# Interface variants of a minibinder against ribosomal silencing factor RsfS

Target, RsfS from an unclassified Candidatus Omnitrophota bacterium: MNARTIAQVALFAAEEKKAIDPLVLDIRRMSDIADFFVIASGSSDRHVRTIAEAVMDSLRTRQLSPGHLEGLNQASWILVDYGTVMVHVFHRETRKFYSLERLWGDAKFMTLKRKDEKPLKSTRRSSTSRRPY

Starting minibinder, 93 residues: SRYVRAVEDAIDELREAMKNDKEGKIAKEDYEKMIEHLENYKKEIEEAPNPKEARKKFVKAFMLILLAKAALAAEEPADREEVLKFFYEPVAQ

Backbone model:
Amino acid sequence: MNARTIAQVALFAAEEKKAIDPLVLDIRRMSDIADFFVIASGSSDRHVRTIAEAVMDSLRTRQLSPGHLEGLNQASWILVDYGTVMVHVFHRETRKFYSLERLWGDAKFMTLKRKDEKPLKSTRRSSTSRRPY
Amino acid sequence: SRYVRAVEDAIDELREAMKNDKEGKIAKEDYEKMIEHLENYKKEIEEAPNPKEARKKFVKAFMLILLAKAALAAEEPADREEVLKFFYEPVAQ
Repeated sequence: MNARTIAQVALFAAEEKKAIDPLVLDIRRMSDIADFFVIASGSSDRHVRTIAEAVMDSLRTRQLSPGHLEGLNQASWILVDYGTVMVHVFHRETRKFYSLERLWGDAKFMTLKRKDEKPLKSTRRSSTSRRPY
Repeated sequence: SRYVRAVEDAIDELREAMKNDKEGKIAKEDYEKMIEHLENYKKEIEEAPNPKEARKKFVKAFMLILLAKAALAAEEPADREEVLKFFYEPVAQ
């Protein structure tokens, strides 16, 4: 399964669980540790866990399990690592400390959609530069 | 490895920020604590027996890198202190 499909499945799973401000950052031009970040927030510890579990369940039905998982105990920030895609689920209070799009300023925001669904989001923050530094 | 390089870059950023922090926005002690954690993870990544184990250690280090970047970017002292507290909490083994 390619990285774009992994990110798309994760994003849609988060949206189905009513994640707050779900988005995808394309970091391929910024780093070689992953291709995409999928970022979402939950309104409570339980909601954060529910979002992360939904992402994992959706990818598991497609035969993909994470290589590593961090943060389940506290649920203030859960990171699910699929190698080429890192899924970050924050409690919304923790999210305000991290504007990952700001910290990764040249990253492009991506609109990912299924064939028959409306676009999830587009944003003016996408980089227009074609270069990696 | 690419994981070690990412951690080294974060350490370099923290050292540069510490040198340029004329107003003491972040205490020298706090910079040193953040660097200490990342140095420790760099060593663990270097000592990992294979790339999968190195990646697992890197994921933990990566969370600390993001916390460090957030501390550097925080404009309000209270927000910065909330982020810095994560560097003083025990890491689950």

The target site centered on a largely hydrophobic sheet surface formed by F37, W77, L79, M86 and H88, bordered by H68, E70 and D81. A target loop carrying D32 and I33 lay on one side, and helical residues including F97, Y98, L100, L103 and W104 lay on the other. The starting binder laid helix 3 across this surface, with helix 1 against the loop and helix 4 against target F97.

All structures and effects on binding were predicted by a model, and none was tested in an assay. Each variant was made from, and compared with, the best design at that point, called the template.

## Helix 3 over the sheet and adjoining loop

R55N replaced a binder arginine that formed a salt bridge with target D81, hydrogen-bonded to the backbone of target I33 and G83, and rested against G83. The mutation was predicted to be very harmful. The variant could not be placed reliably on the target, so no new contacts could be assigned. Asparagine, being short and neutral, probably could neither pair with the acid nor span the two loops.

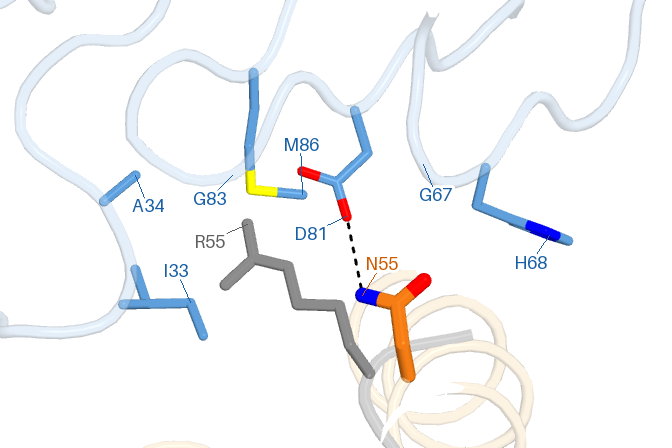
R55N beside target I33, D81 and G83, with the old side chain in gray, the new one in orange and target residues in blue. These views use one predicted model apiece and draw its polar contacts as dashes; the description keeps to bonds found in a majority of the models.

M63L altered a binder methionine that lay across target E70, W77 and L79. Computed binding went down, and methionine was kept. Leucine touched only W77, which suggested that a shorter, branched side chain lacked the reach to cover L79 as well.

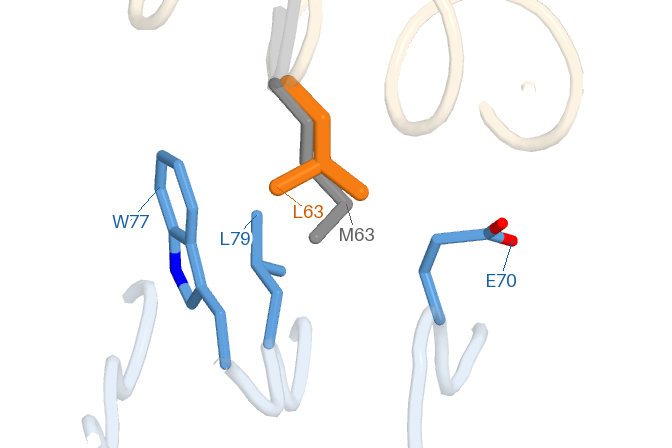
M63L with target E70, W77 and L79.

V59W put a large aromatic ring where the binder's valine sat among target H68, L79 and D81. The modelled interface deteriorated sharply. Tryptophan contacted target H68, E70 and L79, but the binder shifted: its K60 and M63 no longer packed against target E70, and its F62 left target W104. The space apparently could not take the ring without displacing the rest of the helix.

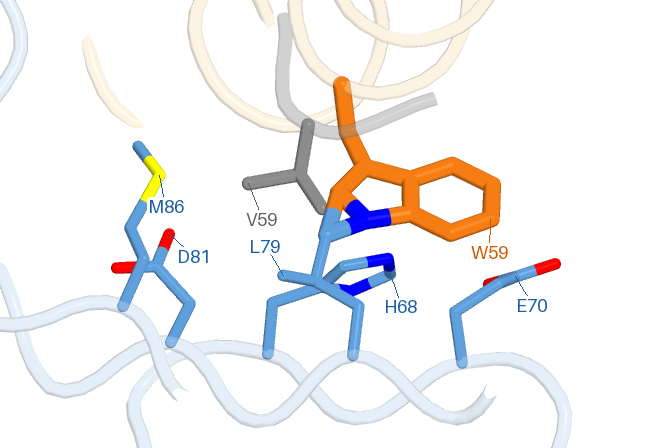
V59W among target H68, E70, L79 and D81.

F58I exchanged the binder phenylalanine resting on target I33 for a smaller, beta-branched residue. It was predicted to impair binding severely. Isoleucine still met I33, but in a shifted pose. Binder R2 traded its backbone hydrogen bond to target D32 for a salt bridge, binder R5 lost its own bridge to D32, and binder Y3 reached I33. Binder V59 also parted from target H68. Side-chain shape at position 58 therefore seemed to influence how the binder sat against the loop.

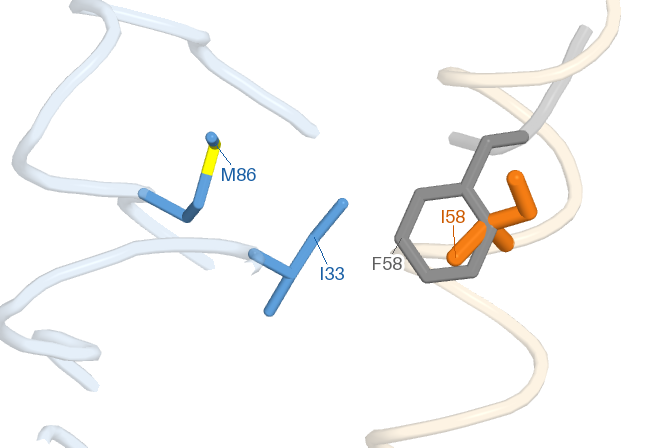
F58I next to target I33 and M86.

## Helix 3 against the helical patch

A70E introduced a charge where a binder alanine touched target Y98. The mutation was predicted to be harmful, leaving the starting design as the template. Glutamate contacted target F97, Y98 and L103, hydrogen-bonded to the backbone of target S99 and formed a salt bridge with target R102, while binder V83 lost F97. The cost of removing water from a carboxylate among nonpolar residues may have outweighed the added contacts.

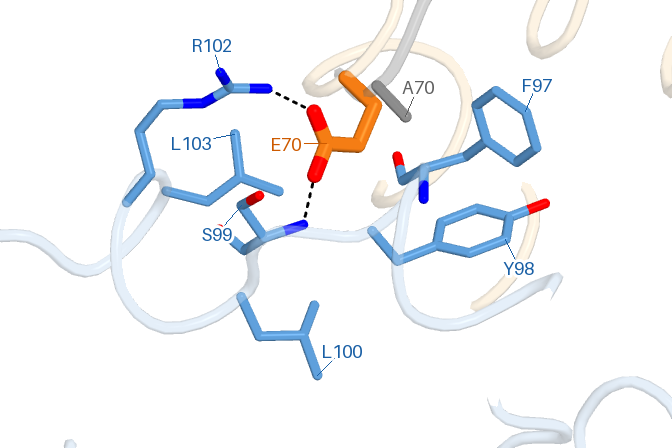
A70E with target F97, Y98, S99, R102 and L103.

L66V shortened a binder leucine that lay against target W77 and L100. The modelled interface improved, and this variant became the template. Valine kept both contacts and added target W104. Binder F62 gained target L79 and binder K69 gained W104, although binder L67 lost W77. The smaller residue probably let helix 3 settle more closely into the site.

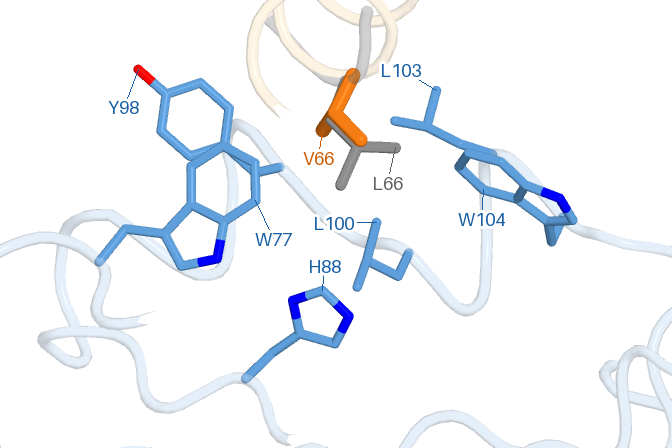
L66V among target W77, L100 and W104.

L67A trimmed the neighboring binder leucine, whose remaining partner was target Y98. Computed binding went up, and the mutation was carried forward with L66V. Alanine only grazed Y98, so added contact did not explain the gain. Relief of crowding beside the aromatic ring was one possibility, and alanine's strong preference for helices was another.

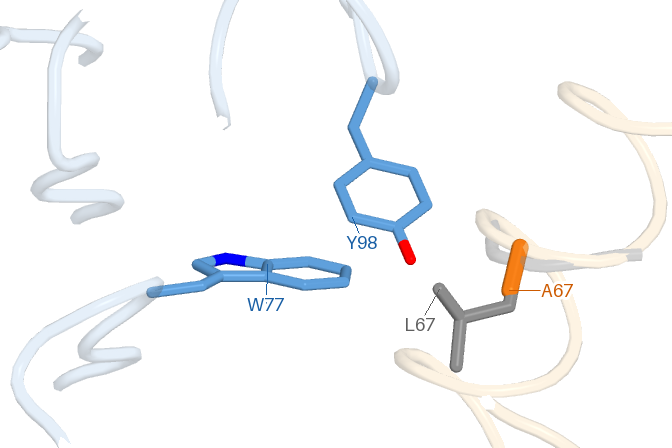
L67A beside target W77 and Y98.

## The loop, the sheet and its rim

R2K changed the binder arginine in helix 1 that leaned on target D32 and hydrogen-bonded to its backbone. The exchange was predicted to be harmless, but offered no advantage and was not retained. Lysine made the same contacts, suggesting that either long, basic side chain could serve.

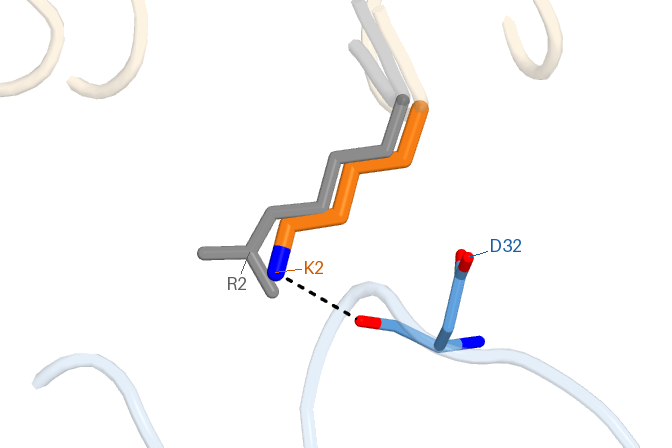
R2K next to target D32.

F58L+Q93K combined a mutation at the binder's contact with target I33 and one at its C-terminal glutamine, which had no stable partner on the target. Computed binding was essentially unchanged, and the template stood. Leucine maintained the I33 contact, while lysine only brushed target E70, G71 and Q74. Leucine branches farther from the backbone than isoleucine and may have mimicked phenylalanine better, although compensation between the two mutations could not be excluded.

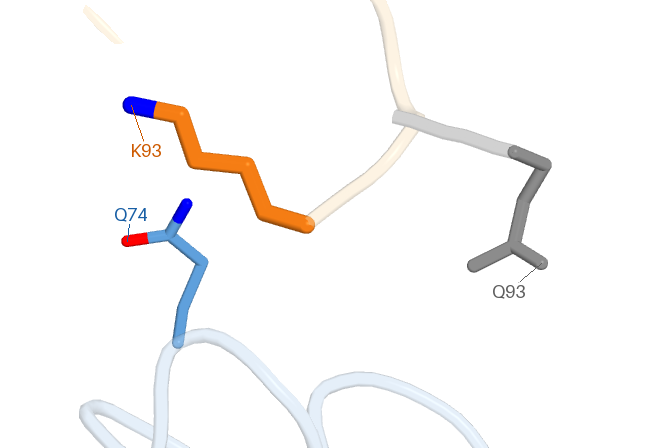
Q93K near target Q74, with the old binder superimposed on the new pose.

R55L+F58Q replaced both the binder arginine linking target I33, D81 and G83 and the phenylalanine against I33. Computed binding fell steeply. Leucine lay against target G67 and H68 instead, glutamine found no lasting contact, and binder R2 and Y3 moved onto target I33. The effects of the two mutations could not be separated, but loss of the arginine's polar network was a plausible contributor, as with R55N.

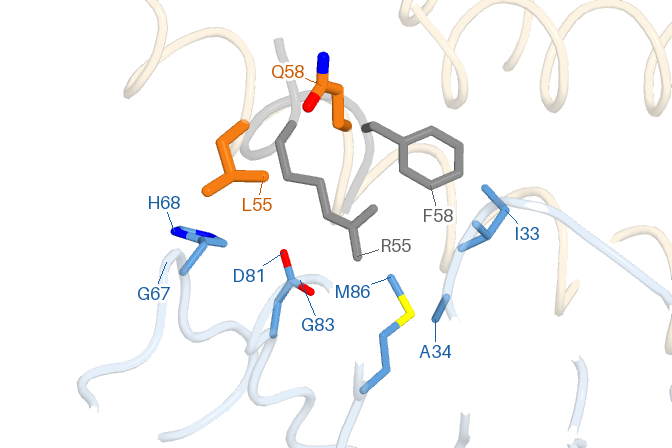
R55L+F58Q with target I33, G67, H68, D81 and G83.

K56Q removed the charge from a binder lysine lying against target H68. The modelled interface neither improved nor deteriorated, so lysine stayed. Glutamine preserved the contact and added a hydrogen bond to the backbone of target G67. At the rim of the site, such a bond may merely have replaced one with water.

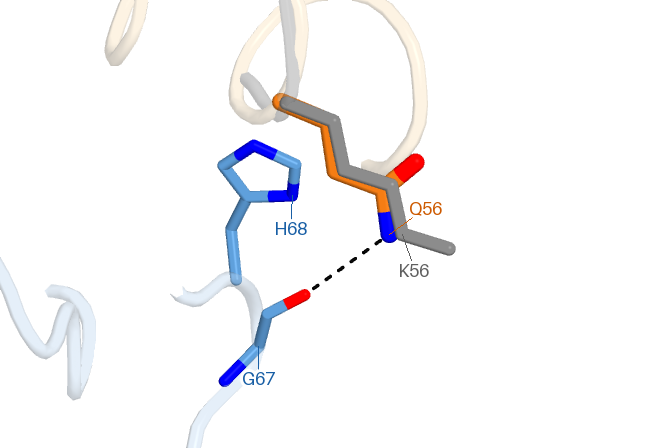
K56Q beside target G67 and H68.

R2K+F62D paired the earlier exchange beside target D32 with replacement of the binder phenylalanine surrounded by target I33, F37, L79, M86, H88 and W104. The pair was predicted to be highly harmful. The binder adopted a different pose, in which aspartate hydrogen-bonded to target S31 and lysine scarcely reached target I33. Because R2K alone had been neutral on this template, F62D was the likely cause, presumably because a small, charged residue could not fill the hydrophobic pocket.

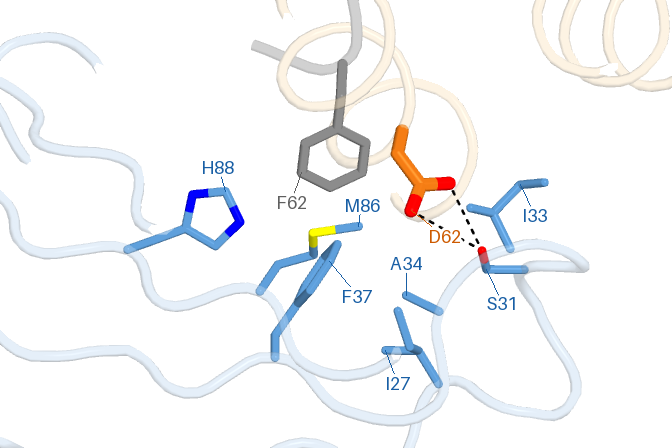
F62D with target S31, I33, F37, M86 and H88.

K56T placed a short polar residue at the binder lysine's contact with target H68. It was predicted to be harmless, and the template was again left as it was. Threonine also lay against H68. Together with K56Q, this suggested that neither positive charge nor length was essential there.

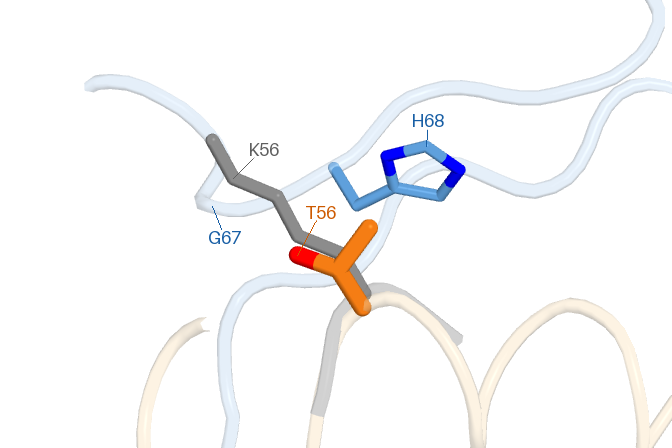
K56T beside target G67 and H68.

## Helices 3 and 4 around the target's aromatic residues

E82Q+P90L changed two residues in binder helix 4: a glutamate against target F97 and a proline with no consistent target contact. The combination was predicted to improve binding, and both mutations entered the template. Glutamine stayed on F97, and leucine reached target W77. Binder F86 gained target T94 and F97, and binder A67 settled against target Y98, while binder K69 lost target W104 and binder V83 lost Y98. Replacing proline may have regularized the helix and supplied nonpolar surface, and a neutral amide may have suited F97 better than an acid. Neither mutation was examined alone.

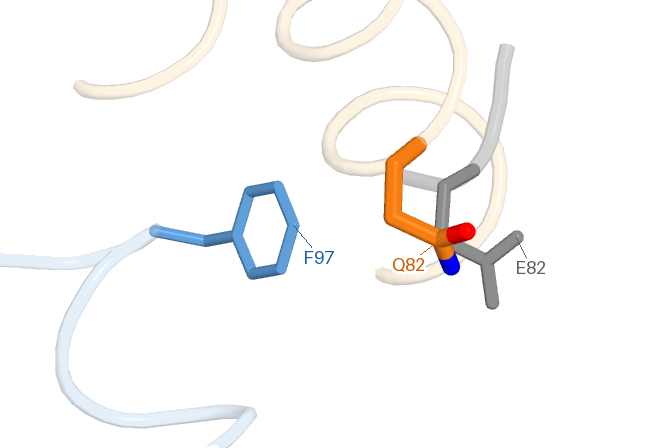
E82Q against target F97.

M63K put a lysine in place of the binder methionine spanning target E70, W77 and L79. Computed binding held steady, and the mutation was not adopted. Lysine lay along W77 and L79 and hydrogen-bonded to the W77 backbone, while binder K60 gained a salt bridge with E70. Its long, unbranched chain apparently offered the reach that leucine had lacked on the earlier template.

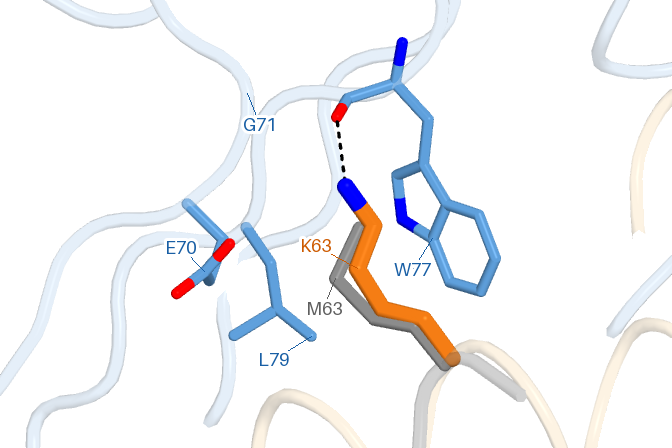
M63K with target E70, W77 and L79.

A67Y enlarged the binder alanine that rested on target Y98. The modelled interface deteriorated, and alanine was retained. Tyrosine contacted target W77 and Y98, and binder F62 also reached W77, but binder L90 lost W77 and binder Q93 lost target Q74. The ring probably competed with the end of helix 4 for space, consistent with the preference for a small residue seen in L67A.

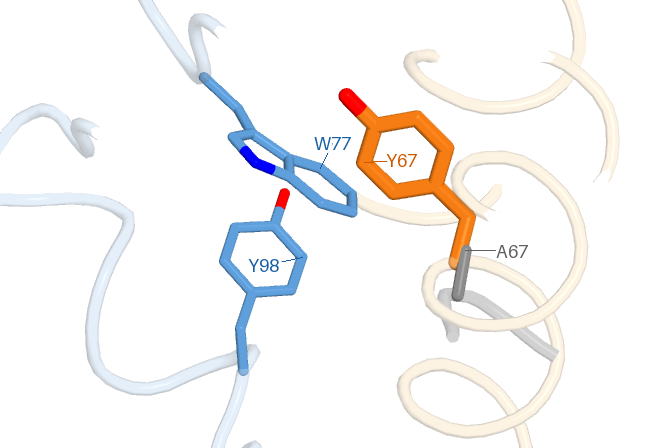
A67Y beside target W77 and Y98.

## The complete interface

The best design overall carried L66V+L67A+E82Q+P90L: SRYVRAVEDAIDELREAMKNDKEGKIAKEDYEKMIEHLENYKKEIEEAPNPKEARKKFVKAFMLIVAAKAALAAEEPADREQVLKFFYELVAQ

Its computed binding was far better than that of the starting design, and its interface was modelled with confidence.

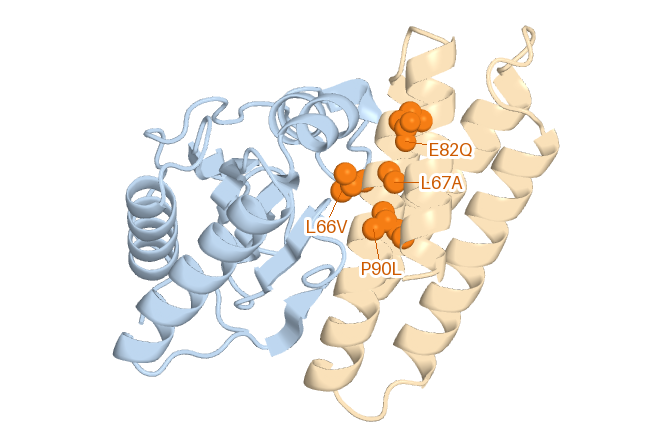
The final complex, with the target in pale blue, the binder in pale orange and the side chains that differ from the start as orange spheres.

The predictions favored a binder anchored through helix 3, with arginine at position 55 to join target D81 to the nearby loop backbones and phenylalanine at 62 to fill the hydrophobic pocket on the sheet. Around these anchors, they favored phenylalanine or possibly leucine at 58, a compact valine at 59, and a long, unbranched methionine or lysine at 63. Facing the target's helical patch, small nonpolar residues fared best: valine at 66 and alanine at 67 and 70. On the binder's flanks, arginine or lysine served at 2, and position 56 accepted lysine, glutamine or threonine. Glutamine at 82 and leucine at 90 were favored as a pair, with helix 4 covering target W77, T94 and F97.

The changes to avoid, according to the predictions, were loss of the arginine at binder position 55, an acid at 62 or 70, isoleucine at 58, leucine at 63, and bulky rings at 59 or 67. Side chains that let the binder's helices sit together on the site were generally favored over those that gained contacts at their neighbors' expense.